How can a small helical protein cover exposed hydrophobic and aromatic side chains while also satisfying the acidic groups among them? That is the problem at this site on an unannotated protein from a freshwater metagenome, whose sequence here may be just one domain.

Target: MLLASDGQHEITSSEAESPNAPLGELGKYIYEPDNSLIRSRLMSDFAEPFGLQTISPDIAYLSSDEKISSPWVRGFEVIDNLVFDRKQLKAYVKKNNIGILEIKKRGSDISPEELRRELSPKGEGAATLVVTRVGDAHRVLVTQPIS

Starting minibinder, 94 residues: DNEMKELKEIIMELFDMLFKILFSREGDDEPKKKDSSSDDDIEEIMKLFKELVREFRKLRKKKHNGKGSEKDYKKIKRLIDKLKRAIKKYKKKQ

Backbone model:
């Protein structure tokens, strides 16, 4: 399915303002901005009143210790923060009986589909792995959606 | 702090309204009468929202340092009222 891109270019914002929120540390929650928000150049204006920070330069994920609800972000609670290591991830998935596995990425060259197959999730548990950078470090955040 | 929480909720609602206004314009492929007055109204809405965000940031920093006054809250409330009126003006023209 092809998405129309013409509507993503008309959000008015000052060219001098940063499109990203200020850099900070990973908190209890990570937020995936809607694509329209990312392309809007209003990320910093959205993030500021809610105390949201980016966790790596030029990566759109936002984070905070405060739970927020907004139609413009999808929120996830960070359960664990792992080093990116395929063997350790496979052991983690097996140990925690994870079978319903979603893999998201940003700032990483991995193939989510190939990684999922390698991890061989077979249990009854559910988790969302967010493969990204925290600072310069390649990390896997084990998360669950904020309900 | 209940007052800060209330201001945050109001700002979140105002962002949602602003973003919906901007998003609805992006999807318009039909020839329409372009009214320069509506573009000026949107520009005013954007200006007021950015000023509101800036002043809210200043207040949050003051509160973190144990400062902050009734004057600071009144300024933010005035900006919220101005922004609501600007949005209402825009919607009346639609």
């Amino acid at each position: 399915m092809l998405l129309a891109s013409d509507g993503q270019h008309e959000i008015t914002s000052s060219e001098a303002e940063s499109p990203n929120a200020p850099l900070g540390e990973l908190g209890k929650y990570i937020y995936e901005p809607d694509n329209s928000l990312i392309r809007s150049r209003l990320m910093s204006d959205f993030a500021e009143p809610f105390g949201l920070q980016t966790i790596s330069p030029d990566i759109a994920y936002l984070s905070s210790d405060e739970k927020i609800s907004s139609p413009w972000v999808r929120g996830f609670e960070v359960i664990d923060n792992l080093v990116f290591d395929r063997k350790q991830l496979k052991a983690y998935v097996k140990k925690n009986n994870i079978g319903i596995l979603e893999i998201k990425k940003r700032g990483s060259d991995i193939s989510p589909e190939e990684l999922r197959r390698e991890l061989s999730p077979k249990g009854e548990g559910a988790a969302t792995l967010v493969v990204t950078r925290v600072g310069d470090a390649h990390r896997v955040l084990v998360t669950q959606p904020i309900s | 702090d209940n007052e800060m929480k209330e201001l945050k909720e109001i700002i979140m609602e105002l962002f949602d309204m602003l973003f919906k206004i901007l998003f609805s314009r992006e999807g318009d492929d039909e020839p329409k009468k372009k009214d320069s007055s509506s573009d000026d109204d949107i520009e005013e809405i954007m200006k007021l929202f950015k000023e509101l965000v800036r002043e809210f940031r200043k207040l949050r920093k003051k509160k973190h340092n144990g400062k902050g006054s009734e004057k600071d809250y009144k300024k933010i409330k005035r900006l919220i009222d101005k922004l609501k009126r600007a949005i209402k003006k825009y919607k009346k023209k639609q």

All structures and effects on binding described here come from computational prediction, with none measured at the bench. Each design is built from the best so far, called the reference, and compared with it. Residues belong to the binder unless marked as the target's.

## Design 1

Problem: On helix 1, F15 rests against target L37, F46 and W72, and E26 grazes target Q8 and E10. On helix 2, V53 meets target E48. What does F15M+E26F+V53F do?

Solution: It is predicted to be deleterious, so the starting binder remains the reference. No reliable binding arrangement emerges, leaving no contacts to explain the loss.

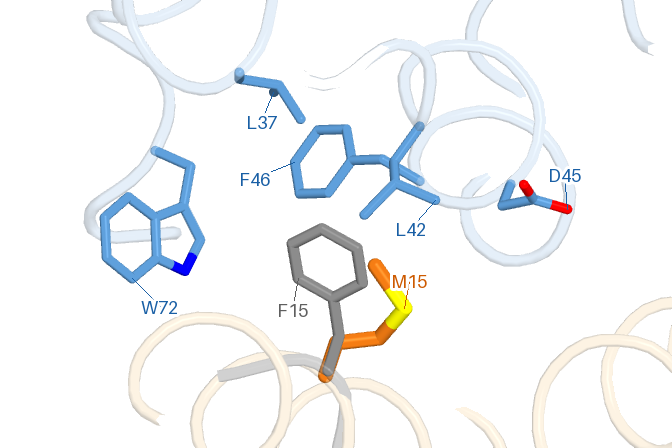
F15M overlaid on the earlier pose near target L37, F46 and W72, with the old side chain gray, the new one orange and the target's residues blue. These views use one predicted model apiece and draw its polar contacts as dashes; the text counts only contacts that most of the models share.

## Design 2

Problem: On helix 1, K8 touches target F50 and forms a salt bridge with target E66, while F19 nestles among target S36, L37, S40, L42 and W72. How does K8Q+F19L fare?

Solution: The pair is predicted to be damaging and is dropped. Uncharged Q8 keeps target F50 but loses the bridge, and L19 reaches only target W72. The binder shifts, separating F15 from target W72 and breaking R60's salt bridge with target E48. Lost charge pairing and lost packing could both contribute.

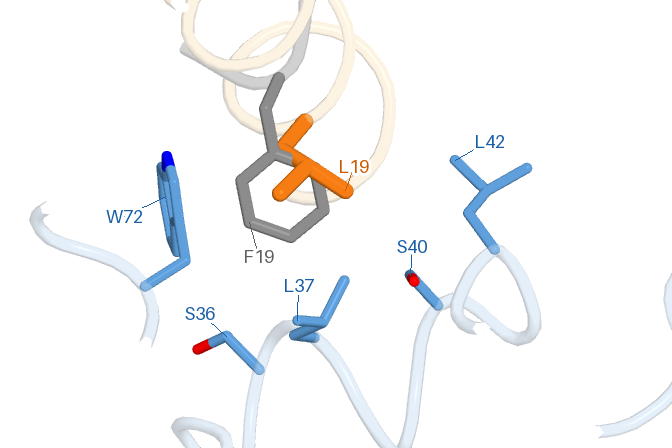
F19L beside target S36, L37, S40, L42 and W72.

## Design 3

Problem: Along helix 1, M12 lies against target F50, F15 contacts target L37, F46 and W72, and D16 hydrogen-bonds to target W72. What follows from M12L+F15I+D16R?

Solution: A strongly deleterious effect is predicted, and the reference stands. The binder cannot be placed with confidence, so the cause remains unresolved among the three mutations.

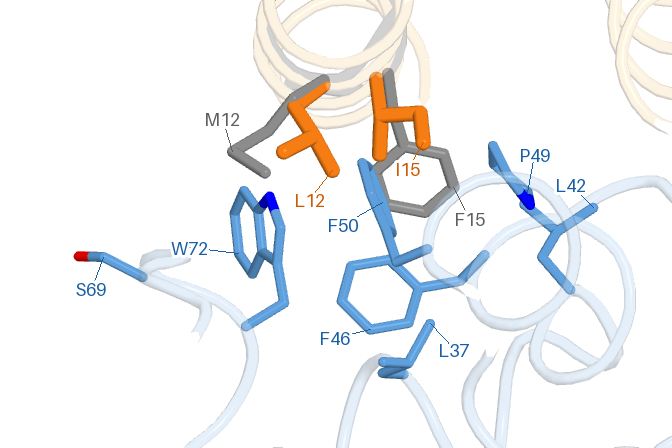
F15I+M12L overlaid on the earlier pose near target L37, F46, F50 and W72.

## Design 4

Problem: On helix 2, M46 touches target L42, and R60 holds target E48 through a salt bridge and a hydrogen bond to its backbone. What is the effect of M46K+R60K?

Solution: The combination is predicted to be neutral and is not kept. The binder shifts and K46 finds no lasting partner, while K60, still positive, reproduces both of arginine's interactions. Either both mutations matter little or their effects cancel.

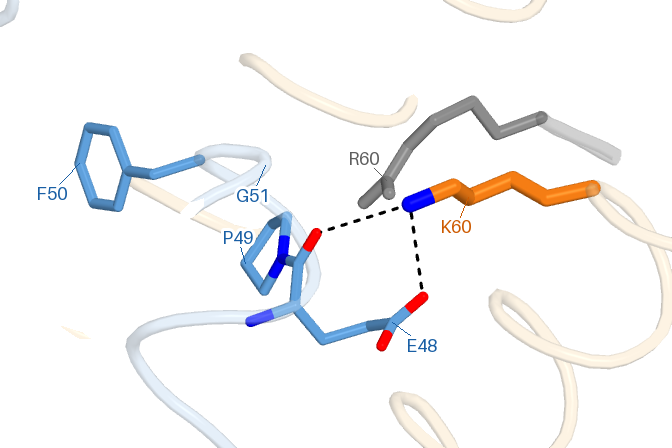
R60K beside target E48, P49, F50 and G51.

## Design 5

Problem: M12 leans on target F50, and R60 pairs with target E48. How does M12L+R60K compare with the reference?

Solution: It is predicted to be beneficial and becomes the reference. L12 contacts target F46 and S70 as well as target F50, while K60 preserves both links to target E48. Branched leucine may fit this aromatic patch more snugly than flexible methionine, though neither mutation is tested alone.

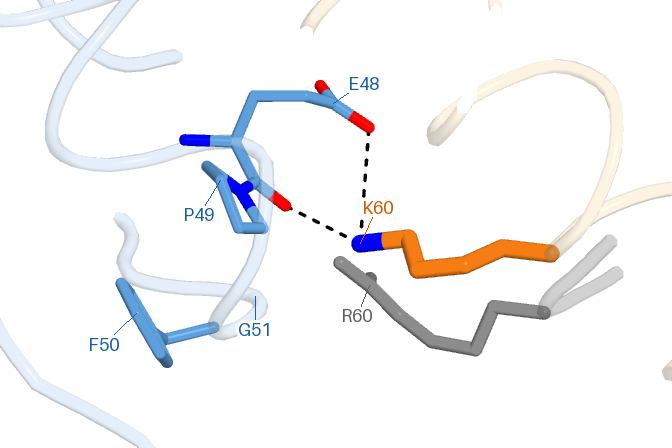
R60K with target E48, P49, F50 and G51.

## Design 6

Problem: D16 hydrogen-bonds to target W72, L22 on helix 1 brushes target L42, and R57 on helix 2 lies against target E48. What comes of D16N+L22I+R57K?

Solution: Together they are predicted to be advantageous, and all three carry forward. N16 hydrogen-bonds to target S70 and rests on target P71, while I22 and K57 keep their predecessors' contacts. L12 loses target F46, and K20 loses target W72. An amide can donate as well as accept hydrogen bonds, which may suit this target loop, but its share of the gain is unknown.

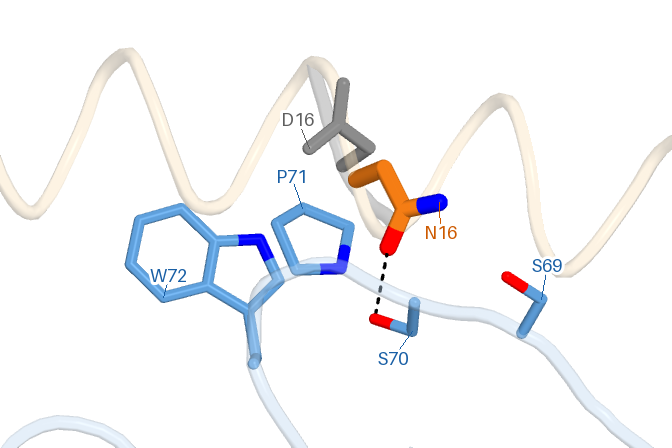
D16N beside target S69, S70, P71 and W72.

## Design 7

Problem: N2, early in helix 1, has no persistent target partner, whereas F19 touches target S36, L37, S40, L42 and W72. What happens with N2L+F19L?

Solution: This design is predicted to be severely damaging and is discarded. L19 retains only target L37 and W72. Elsewhere, F15 leaves target W72, V53 leaves target D45, and K50 loses a hydrogen bond to the backbone of target R41. Leucine probably underfills the ring's space, although N2L may also matter.

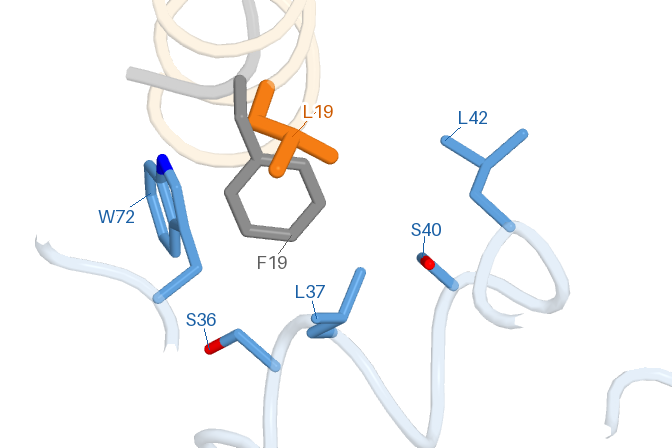
F19L among target S36, L37, S40, L42 and W72.

## Design 8

Problem: F23 on helix 1 contacts target S36 and W72, V53 sits against target D45, E48 and P49, and K57 meets target E48. How does F23W+V53W+K57R perform?

Solution: The prediction is strongly deleterious, leaving the reference unchanged. There is no dependable model of the complex. All three side chains grow, so crowding is a plausible but unconfirmed cause.

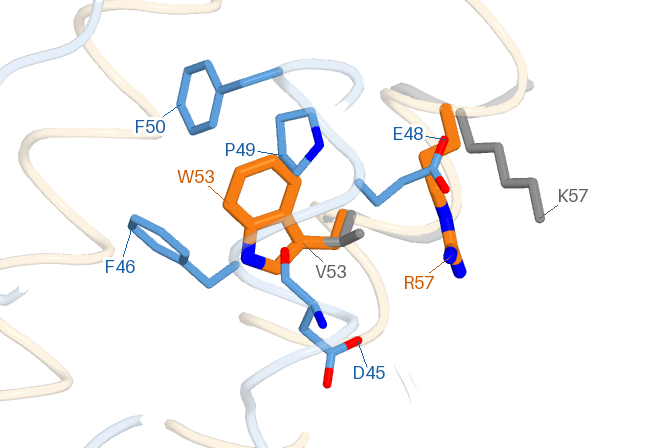
V53W+K57R overlaid on the earlier pose near target D45, E48 and P49.

## Design 9

Problem: F19 spans target S36, L37, S40, L42 and W72, and V53 adjoins target D45, E48 and P49. What does F19W+V53L bring?

Solution: The pair is predicted to be deleterious and is set aside. W19 touches target P71 and W72, and L53 only target D45. F15 trades target L37 and L42 for target D45, F50 and a backbone hydrogen bond with target W72, while F49 loses target D45. The larger side chains seem to rearrange the packing unfavorably.

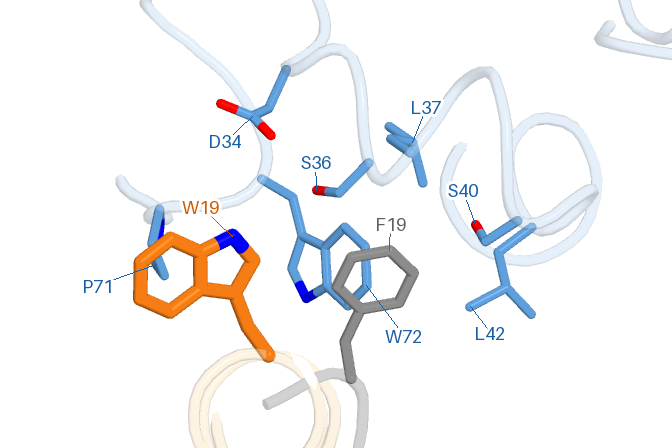
F19W near target L37, L42, P71 and W72.

## Design 10

Problem: L12 rests on target F50, and V53 on target D45, E48 and P49. What is expected of L12I+V53Y?

Solution: It is predicted to be highly damaging, and the reference holds. The binder's placement is uncertain, as in both earlier designs with an aromatic residue at position 53. That pattern suggests little room for a ring, though other mutations accompany it each time.

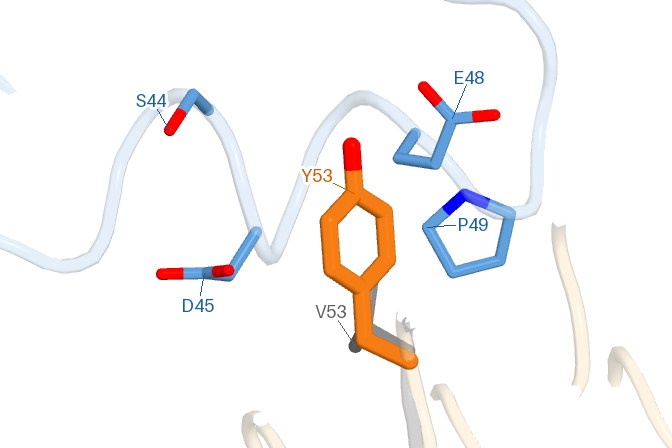
V53Y overlaid on the earlier pose near target S44, D45, E48 and P49.

## Design 11

Problem: F15 contacts target L37, L42, F46 and W72, while I45 on helix 2 makes no stable contact with the target. Where does F15I+I45G lead?

Solution: The pair is predicted to be beneficial and joins the reference. I15 lies against target F46 and F50, and G45 has no regular partner. F19 gains target F46 while releasing target S36 and S40, F23 gains target L37 and S40, and K50 loses its hydrogen bond to target R41. A smaller residue 15 may let the neighboring rings settle, though I45G could contribute. F15I also appears in design 3, so that loss probably reflects its companions or the earlier background.

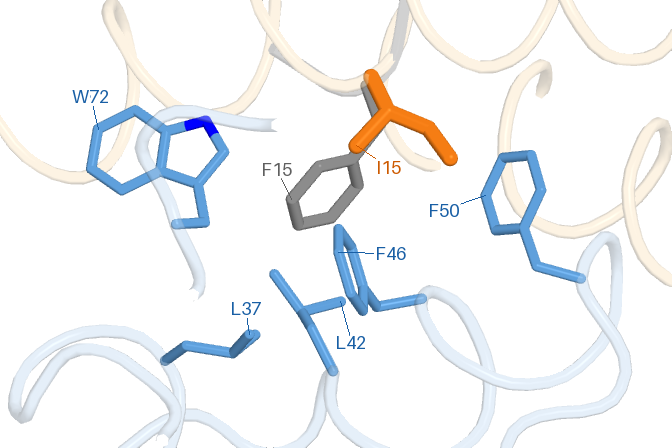
F15I beside target L37, L42, F46, F50 and W72.

## Design 12

Problem: F19 now touches target L37, L42, F46 and W72, and S38 on helix 2 has no lasting target contact. How does F19L+S38D do?

Solution: A damaging effect is predicted, so neither mutation is kept. L19 holds target F46 and W72 but misses both target leucines, and I15 loses target F50. New contacts of N16 with target W72 and V53 with target P49 apparently fail to compensate.

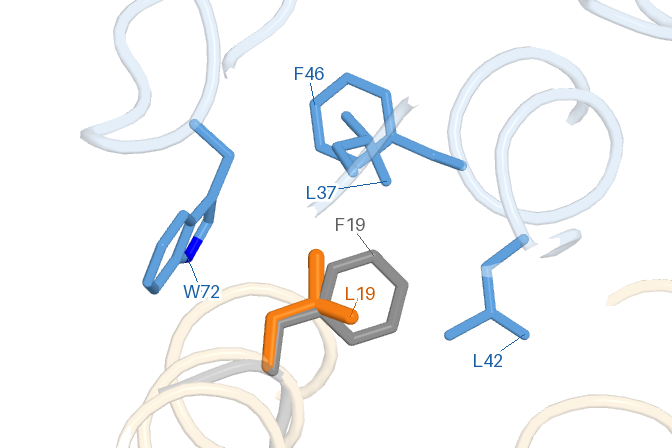
F19L beside target L37, L42, F46 and W72.

## Design 13

Problem: D39 on helix 2 also lacks a regular target partner, and F19 has the same contacts as before. What about F19L+D39E?

Solution: This too is predicted to be deleterious, and the reference stays. E39 makes no persistent contact, and the interface changes just as in design 12. The same result with different companions points to F19L as the likely cause.

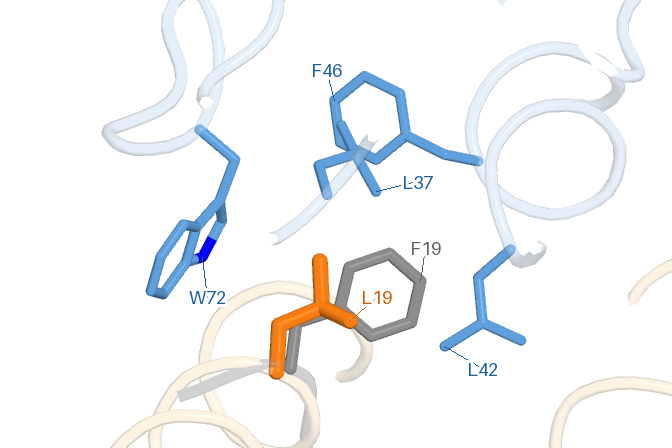
F19L near target L37, L42, F46 and W72, with the old binder overlaid on the new pose.

## Design 14

Problem: K8 forms a salt bridge with target E66, and F19 sits among target L37, L42, F46 and W72. What results from K8Y+F19W?

Solution: The design is predicted to be severely damaging and is rejected. Without a trustworthy bound structure, contacts cannot explain why. Tyrosine lacks lysine's charge and tryptophan may fit poorly, so either could be responsible.

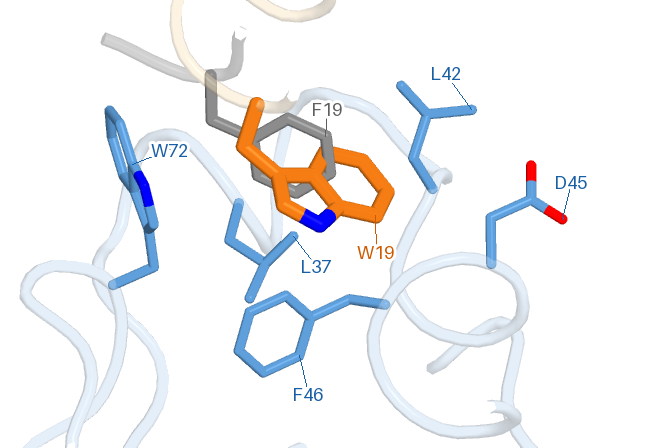
F19W beside target L37, L42, D45, F46 and W72.

## Design 15

Problem: K50 on helix 2 forms a salt bridge with target D45, while F19 covers target L37, L42, F46 and W72. How does F19L+K50N turn out?

Solution: It is predicted to be strongly deleterious and is not adopted. L19 keeps only target L42 and W72, and N50 merely skims target D45. I15 loses target F50, while N16 gains target W72. Losing the salt bridge probably compounds the poorer hydrophobic fit.

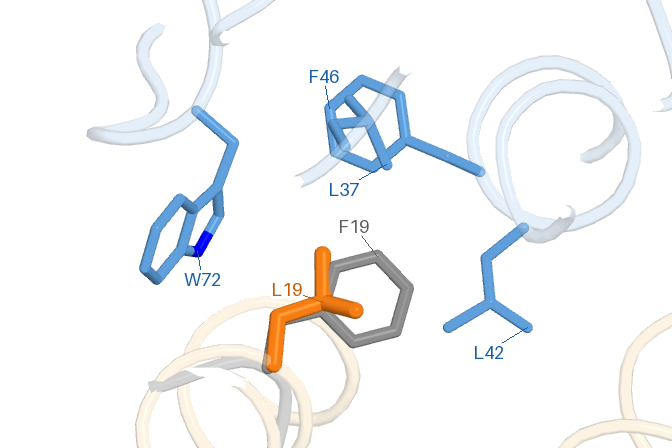
F19L with target L37, L42, F46 and W72.

## What the target favors

The best overall is design 11, carrying M12L+F15I+D16N+L22I+I45G+R57K+R60K. It is predicted to be far better than the starting binder, with a confidently modelled interface.

Final sequence: DNEMKELKEIILELINMLFKIIFSREGDDEPKKKDSSSDDDIEEGMKLFKELVREFKKLKKKKHNGKGSEKDYKKIKRLIDKLKRAIKKYKKKQ

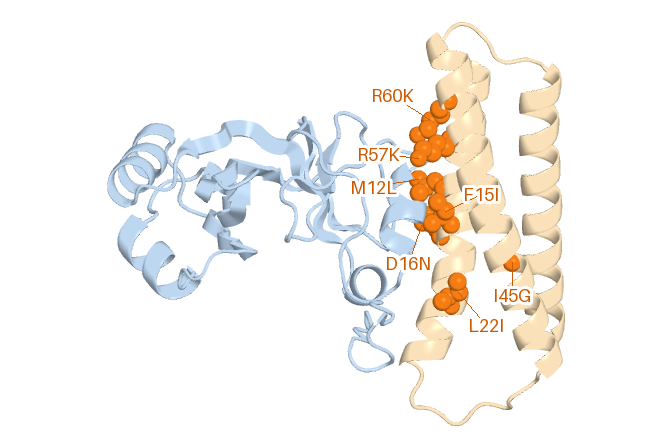
The whole final complex, with the target pale blue, the binder pale orange and side chains that differ from the start as orange spheres.

The predictions favor a hydrophobic face on helix 1. Aliphatic I11, L12 and I15 cover target P49, F50 and F46, while F19 and F23 share target L37, L42 and W72. Phenylalanine at 19 is the best-supported preference: every design with leucine or tryptophan there fares worse, suggesting that shape matters as well as hydrophobicity. Alongside, polar N16 supplies a hydrogen bond to target S70.

Around this core, the favored design matches acids with positive charges: K8 with target E66, K50 with target D45, and K60 with target E48, where arginine makes the same links. On helix 2, M46, F49, V53, F56 and K57 complete the packing. The predictions argue against enlarging V53, especially to an aromatic residue, and against removing the charges at 8 and 50, although each warning comes from designs with several mutations.